Designing a nanobody against a Streptomycetaceae carrier domain

A largely helical protein surface that mixes greasy side chains with charged ones poses a chemical problem: a binder has to cover the nonpolar parts without cutting polar groups off from water and leaving them unpaired. Here that surface belongs to a carrier domain-containing protein from Streptomycetaceae, and the binder is a 113-residue nanobody.

Target: MPVTAYPGLVAFIADKAEIPIEEVDPERTLEDLSLDSLTLIEIALYIQRAYGIEVPEGDLVLGQKLSEWAAYLDERSGR

Starting nanobody: DVQLVESGGGLVQPGGSLRLSCAASESIFSGRQMAWYRQGPGEQRELVAVISNKGSALYADSVKGRFTISRDNAKNMVYLLMSNLRPEDTAVYYCNRVDSEPWGQGTQVTVSS

Predicted starting complex, target first:
């Protein structure tokens, strides 16, 4: 549930959005942060590198809240 | 060219404390969030803590409440204060920007009775 369980993901998103980590609010979306589908691909690749979790095309989209991204990872990590 | 130098590691007993330091070149450090990672034997390098250029920090759950990341922007330094150390904290510790290369040599922390 909490996005802060994935500090690497939060930091990566903050870097791409050019905002401080404290502004990466779980209720916001990538779209709210003005990130685009190229960045979505970069985040999916980051997730594979950092957590070993494959993110098939279409499983995560720009309009989902960051808390939903965290929930996705929780389900795929066997939690 | 050496751009990241970690130091302060050593052998410590369980429950002990250590303070790690990272000297970074201005080109790596200035205006950027900085992080500590660690890599245990046979394991992948994992993020331990990250700090924004303004000082806000996030921590991996395994170290939350025990470790404190800080930075000195005037000196291009990042620190990791480790308290209440456990054997599972044994690793080589690295500092860097998030998900970036190259890496420094790291500093070994060994927690053993």
């Amino acid at each position: 549930m909490p996005v802060t369980a994935y500090p690497g993901l939060v930091a990566f998103i903050a870097d791409k959005a050019e905002i401080p980590i404290e502004e990466v609010d779980p209720e916001r979306t990538l779209e709210d942060l003005s990130l685009d589908s190229l960045t979505l691909i970069e985040i999916a690749l980051y997730i594979q590198r950092a957590y070993g979790i494959e993110v098939p095309e279409g499983d995560l989209v720009l309009g989902q809240k960051l808390s939903e991204w965290a929930a996705y990872l929780d389900e795929r990590s066997g939690r | 060219d050496v751009q990241l130098v970690e130091s302060g590691g050593g052998l410590v007993q369980p429950g002990g404390s250590l303070r790690l330091s990272c000297a970074a070149s201005e080109s790596i450090f200035s205006g950027r969030q900085m992080a500590w990672y660690r890599q245990g034997p046979g394991e992948q390098r994992e993020l331990v803590a990250v700090i924004s250029n303004k000082g806000s920090a996030l921590y991996a759950d395994s170290v939350k409440g025990r470790f404190t990341i800080s930075r000195d922007n005037a000196k291009n330094m990042v620190y990791l204060l480790m308290s209440n150390l456990r054997p599972e904290d044994t690793a080589v510790y690295y500092c860097n920007r998030v998900d970036s290369e190259p890496w420094g040599q790291g500093t070994q922390v060994t927690v053993s009775s």

Every structure and every effect on binding below is a computational call on a modelled interface, with nothing measured. Residues are numbered sequentially along each chain, without an antibody numbering scheme. Each design mutates the reference, meaning the best nanobody so far, which at first is the starting one.

In the binder's CDR3, Asp99 lies against target Tyr46 and forms a salt bridge with Arg49. Is the Asp99Phe version a better binder than the reference?

Prediction: No, they are on par, and the reference stays. The ring packs against target Ala11, Phe12 and Tyr46, while binder Val98 loses touch with Ala11. The new nonpolar contact may roughly repay the lost salt bridge.

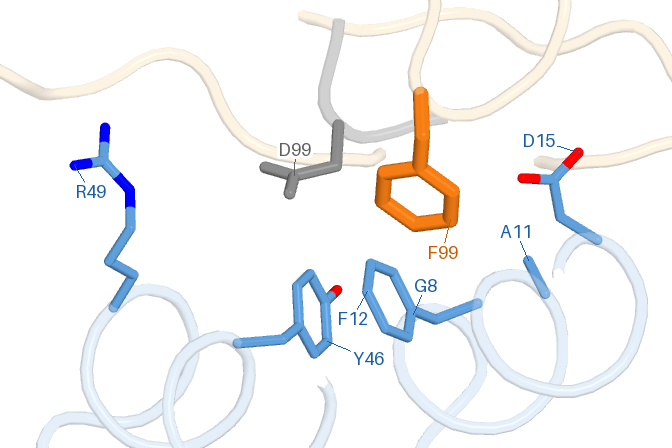
Asp99Phe near target Ala11, Phe12, Tyr46 and Arg49, with the old side chain gray, the new one orange and target residues blue. Throughout, dashed lines are the polar contacts of just the one model drawn; the discussion ignores those that don't recur across predictions.

In CDR2, binder Ser56 hydrogen-bonds to target Glu22, and binder Leu58 rests on target Pro7, Val10 and Ile21. How is binding affected by Ser56Thr with Leu58Arg?

Prediction: Negatively, and the complex has no dependable pose. A charge on that nonpolar patch is a plausible cause, but the two mutations cannot be judged separately.

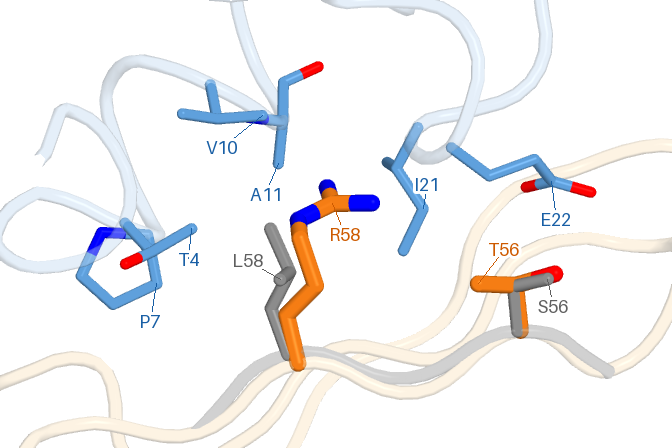
Ser56Thr and Leu58Arg overlaid on the reference pose, near target Pro7, Val10, Ile21 and Glu22.

What does Leu58Tyr alone, replacing the leucine on target Pro7, Val10 and Ile21, do to the interaction?

Prediction: It loosens it, leaving the nanobody's position uncertain. A broad, rigid ring with a polar tip probably fits the patch less well than an aliphatic chain.

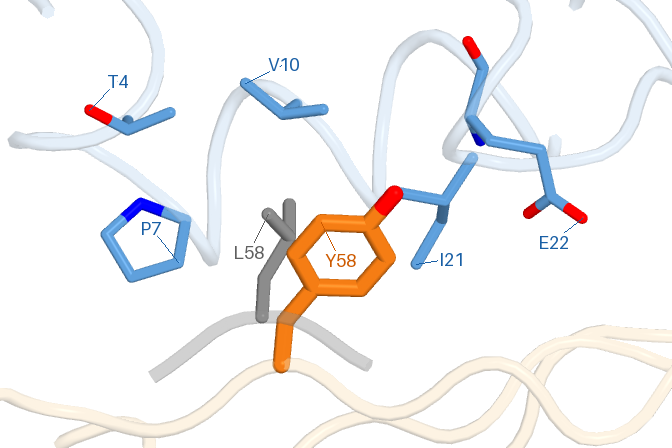
Leu58Tyr beside target Thr4, Pro7, Val10, Ile21 and Glu22.

Leu58Asn puts an amide in place of that same packed leucine. Is this version a better binder?

Prediction: No, it is poorer, again without a reliable pose. Asparagine is close to leucine in shape, so polarity is the likely trouble: these hydrocarbon side chains offer an amide no hydrogen bonds.

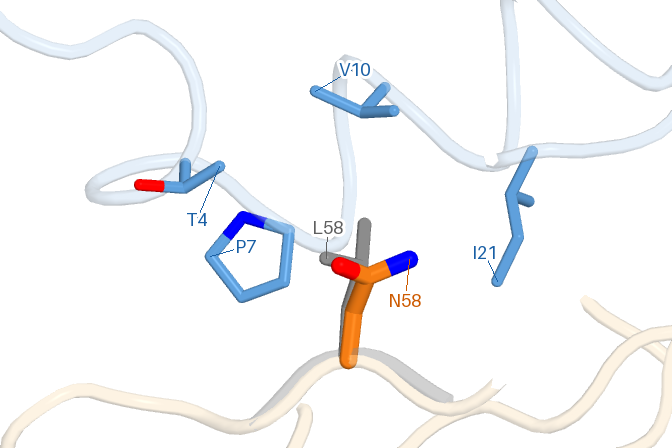
Leu58Asn overlaid on the reference pose, near target Thr4, Pro7, Val10 and Ile21.

The reference still has Asp99 contacting target Tyr46 and Arg49. How is binding affected by Asp99Tyr?

Prediction: Negatively, with no settled arrangement of the complex. Tyrosine differs from the tolerated phenylalanine only by a hydroxyl, which may lack room or a partner here.

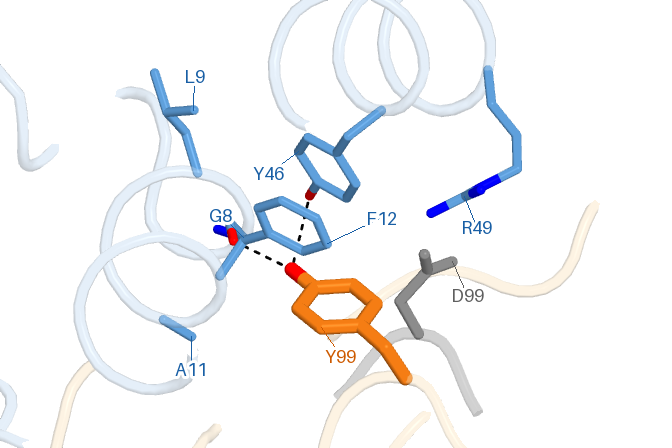
Asp99Tyr among target Gly8, Leu9, Ala11, Phe12, Tyr46 and Arg49.

Binder Gly31 in CDR1 has no lasting target contact, while Val98 in CDR3 packs against target Ala11 and Phe12. What does Gly31Leu with Val98Thr do to the interaction?

Prediction: It tightens it, and this design becomes the reference. Leu31 makes no consistent contact either, but Thr98 lies against target Asp15, which binder Arg97 now also touches and salt-bridges. Binder Ser52 trades its contact with target Ile21 for a hydrogen bond to Glu22. Better pairing of the target's acids may explain the gain, though neither mutation can be credited alone.

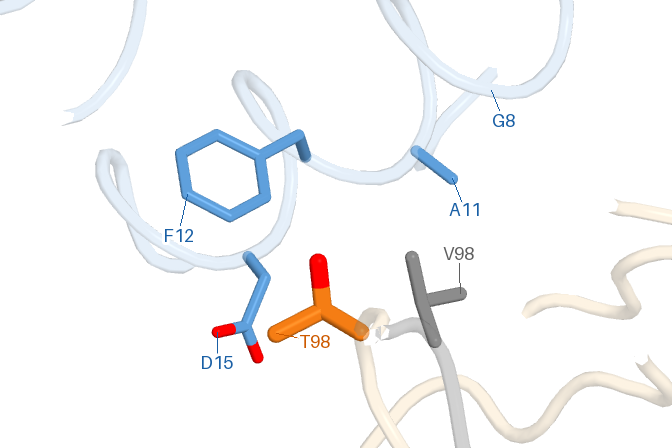
Val98Thr beside target Gly8, Ala11, Phe12 and Asp15.

In CDR1, binder Gln33 touches target Ala11 and hydrogen-bonds to its backbone. Is the Gln33Asn version a better binder?

Prediction: Yes, and it is carried forward. Asn33 hydrogen-bonds to the backbone of target Ile19 and Ile21 and nestles against Pro20 and Ile21. Binder Thr98 gains contact with Ala11 and a hydrogen bond to Asp15, while Arg97 packs less on Asp15. The shorter amide seems well placed to reach the target loop, whose backbone groups are not tied up within a helix.

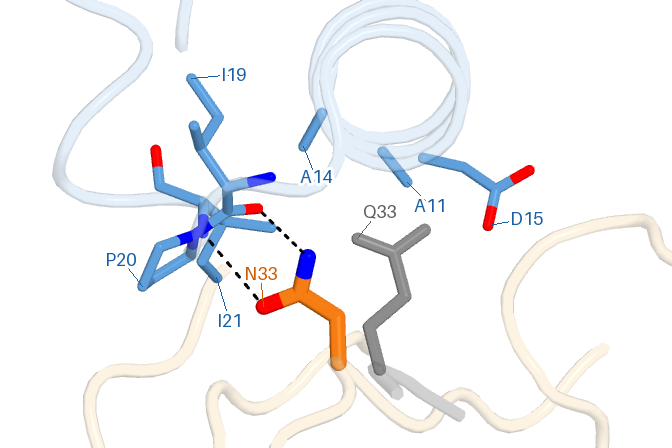
Gln33Asn near target Ala11, Ile19, Pro20 and Ile21.

How is binding affected by Asn33Val, which replaces the amide bonded to the backbone of target Ile19 and Ile21?

Prediction: Very negatively, and no trustworthy pose emerges. Valine is similar in size, but its side chain cannot make the hydrogen bonds that probably anchor this binding arrangement.

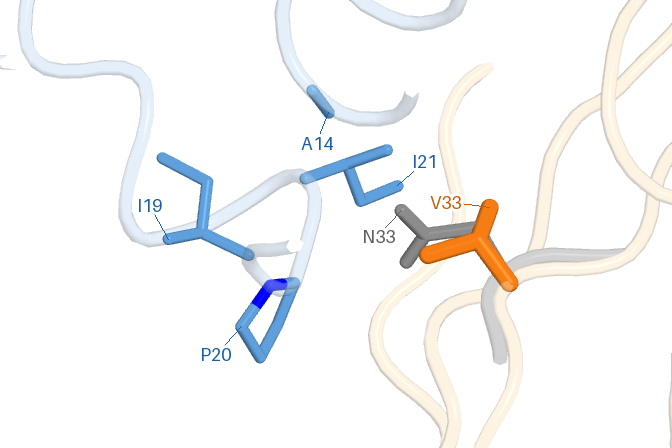
Asn33Val overlaid on the reference pose, near target Ala14, Ile19, Pro20 and Ile21.

Binder Leu58 now covers target Thr4, Pro7, Val10 and Ile21. What does Leu58Met do to the interaction?

Prediction: Nothing notable; the interaction holds, and leucine stays. Methionine covers the same residues. Set beside tyrosine and asparagine, this suggests that the patch wants a medium-sized, nonpolar, nonaromatic chain.

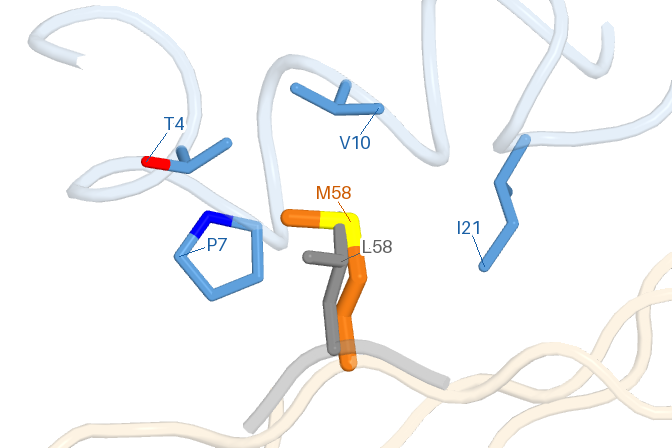
Leu58Met against target Thr4, Pro7, Val10 and Ile21.

In this reference, binder Arg32 only grazes target Glu18, while Ser52 sits against target Pro20 and hydrogen-bonds to Glu22. Is the version with Arg32Leu and Ser52Thr a better binder?

Prediction: No, it is far poorer, with no clear pose. Losing a positive charge near an acidic surface could hurt, as could an extra methyl group next to Pro20. Either or both may be responsible.

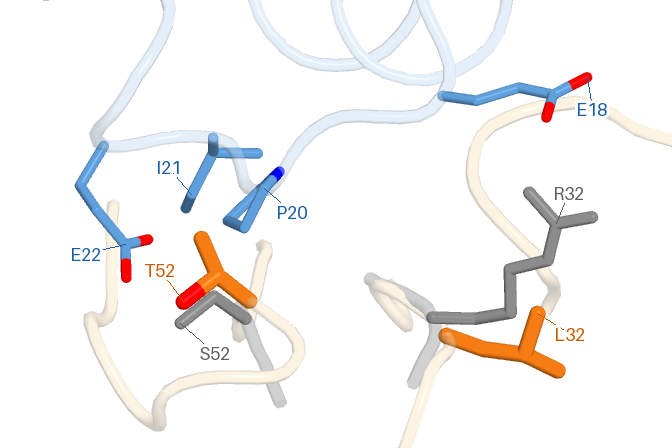
Arg32Leu and Ser52Thr overlaid on the reference pose, near target Glu18, Pro20, Ile21 and Glu22.

Binder Arg97 in CDR3 makes only light contact with target Asp15 at this stage. How is binding affected by Arg97Tyr?

Prediction: Negatively. Tyr97 finds no stable contact with the target. Even a loosely held arginine may contribute through attraction to the aspartate, which a neutral ring cannot supply.

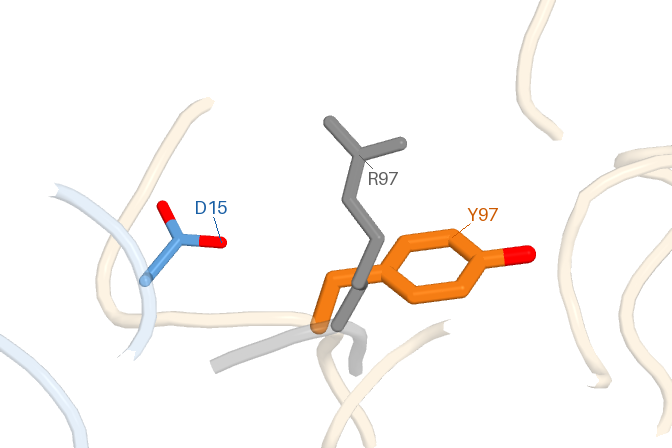
Arg97Tyr and target Asp15.

Binder Asn33 grips the target backbone at Ile19 and Ile21, and Lys54 in CDR2 just brushes target Glu22. What does Asn33Pro with Lys54Arg do to the interaction?

Prediction: Its strength hardly changes, and the reference stays. The nanobody, however, docks differently. Pro33 meets target Gly8, Ala11, Phe12 and Tyr46, while Arg54 lies along Asp15 and Glu18, with a backbone hydrogen bond to the former and a salt bridge to the latter. These contacts may offset the lost amide, so the tie does not show that Asn33 is dispensable in the reference pose.

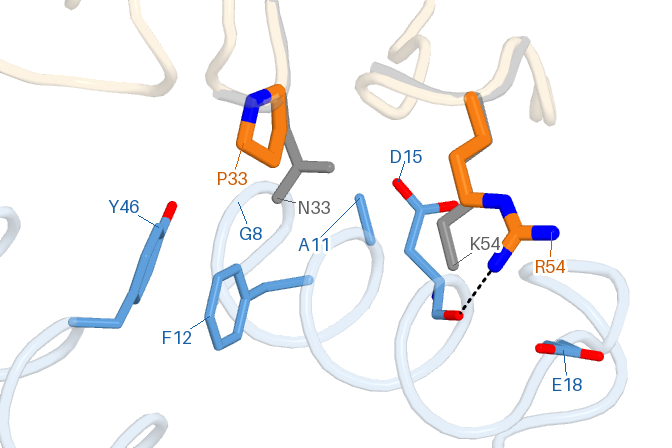
Asn33Pro and Lys54Arg, with the old binder overlaid on the new pose, near target Ala11, Phe12, Asp15, Glu18 and Tyr46.

Binder Ser52 contacts target Pro20 and hydrogen-bonds to Glu22, and binder Ser56 also lies against Glu22. Is the version with Ser52Tyr and Ser56Tyr a better binder?

Prediction: No, it is much poorer, and its placement is unreliable. Two large rings probably crowd a spot where CDR2 runs close to the target, though the share of each is unknown.

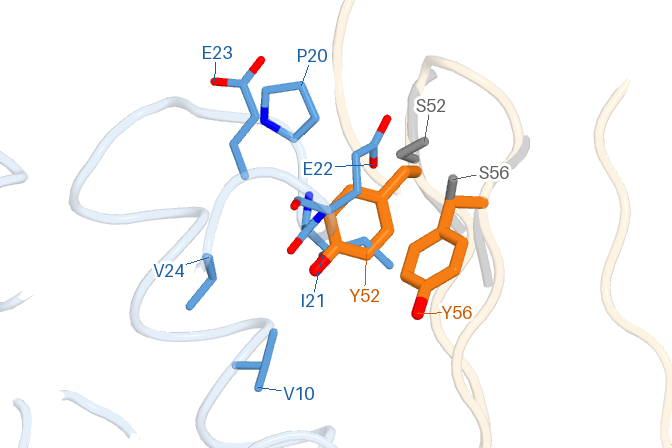
Ser52Tyr and Ser56Tyr overlaid on the reference pose, near target Pro20, Ile21, Glu22 and Glu23.

Binder Asp99 still forms its salt bridge with target Arg49. How is binding affected by Asp99Pro?

Prediction: Positively, making this the new reference. Pro99 packs against target Phe12 and Tyr46, while binder Thr98 loses contact with Ala11. Compact nonpolar contact with these aromatics seems worth more than the salt bridge. The bulkier phenylalanine only broke even, although in an earlier reference.

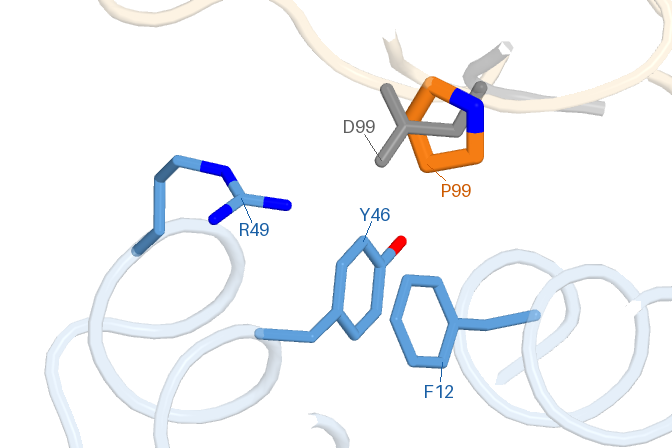
Asp99Pro beside target Phe12, Tyr46 and Arg49.

What does Pro99Met, replacing the proline on target Phe12 and Tyr46, do to the interaction?

Prediction: It tightens it, and methionine is carried forward. Met99 packs against Tyr46 but not Phe12, so the contacts alone do not explain the gain. A flexible, sulfur-containing chain may settle more comfortably on the aromatic ring.

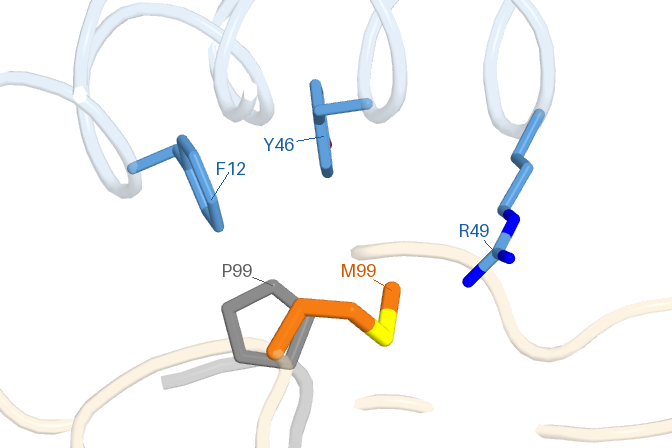
Pro99Met beside target Phe12, Tyr46 and Arg49.

Binder Arg97 now lies against target Asp15 and forms a salt bridge with it. Is the Arg97Val version a better binder?

Prediction: No, it is far poorer. Val97 scarcely reaches Asp15. As with tyrosine, the charge pairing is gone, and valine probably also lacks the length to keep up the packing.

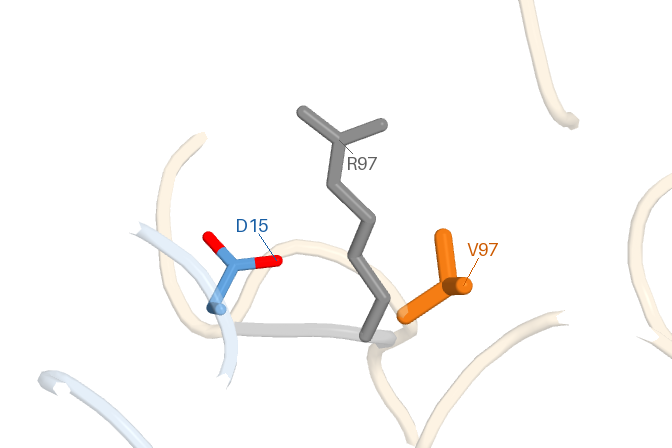
Arg97Val and target Asp15.

Next door, binder Thr98 also rests against target Asp15. How is binding affected by Thr98Tyr?

Prediction: Very negatively, with no convincing pose. Both residues carry a hydroxyl, so size is the likelier problem: a position that has held valine and threonine may have no space for a ring against the target helix.

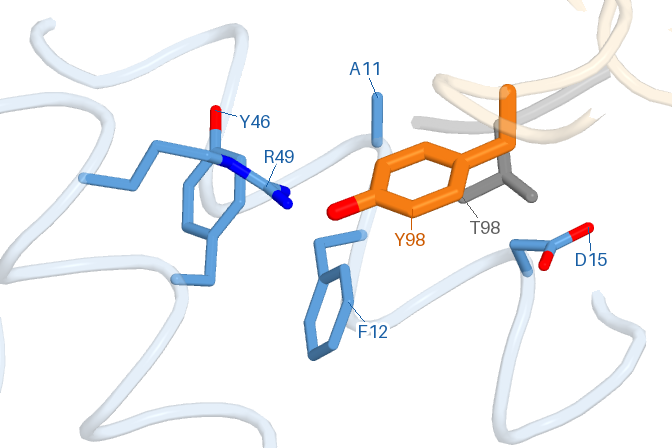
Thr98Tyr among target Ala11, Phe12, Asp15, Tyr46 and Arg49.

What does Arg97His, replacing the arginine salt-bridged to target Asp15, do to the interaction?

Prediction: It loosens it. His97 makes only glancing contact with Asp15, and binder Arg32 loses its own salt bridge to that residue. A new hydrogen bond from binder Thr98 to Asp15 and a contact between binder Gln44 and target Arg49 do not make up the difference. Histidine is shorter than arginine and mostly uncharged at neutral pH, which likely makes it a poor stand-in.

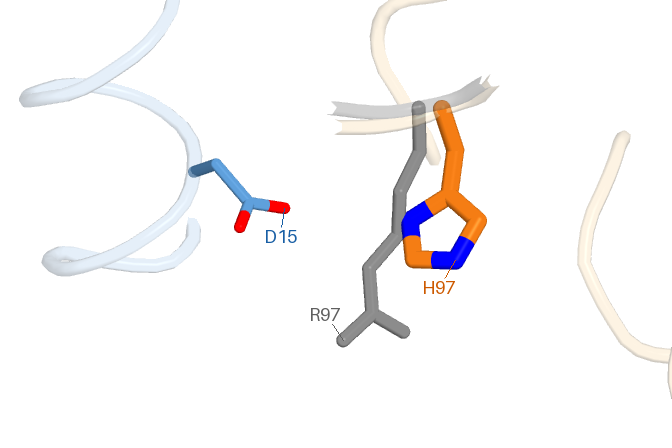
Arg97His and target Asp15.

The best design overall is the one produced by Pro99Met. Relative to the start it carries Gly31Leu, Gln33Asn, Val98Thr and Asp99Met, and it is predicted to bind far better, with a confidently modelled interface.

Final nanobody: DVQLVESGGGLVQPGGSLRLSCAASESIFSLRNMAWYRQGPGEQRELVAVISNKGSALYADSVKGRFTISRDNAKNMVYLLMSNLRPEDTAVYYCNRTMSEPWGQGTQVTVSS

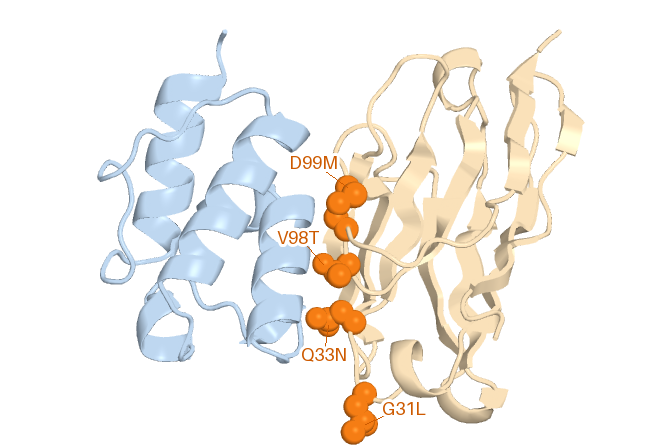
The whole final complex, with the target pale blue, the binder pale orange and the side chains that differ from the start as orange spheres.

For this target, the predictions favor matching each patch in both chemistry and size. Target Asp15 is best met by long, positively charged side chains, supplied by binder Arg97 and Arg32, with the small Thr98 alongside. The target backbone at Ile19 and Ile21 favors the short amide of binder Asn33. Small serines at binder positions 52 and 56 appear to suit target Pro20 and Glu22, though they were only changed in paired mutations.

The target patch of Thr4, Pro7, Val10 and Ile21 favors leucine or methionine at binder position 58. Binder Leu47 and Val50, never varied, extend this nonpolar cover to target Gly8 and Ala11. At binder position 99, facing target Tyr46, the predictions favor a nonpolar, nonaromatic residue, methionine above all, over a salt bridge to Arg49.

The choices to avoid, on these predictions, are tyrosine, valine or histidine in place of Arg97, valine at 33, polar residues at 58, and tyrosine at 58, 98, 99 or at 52 and 56 together.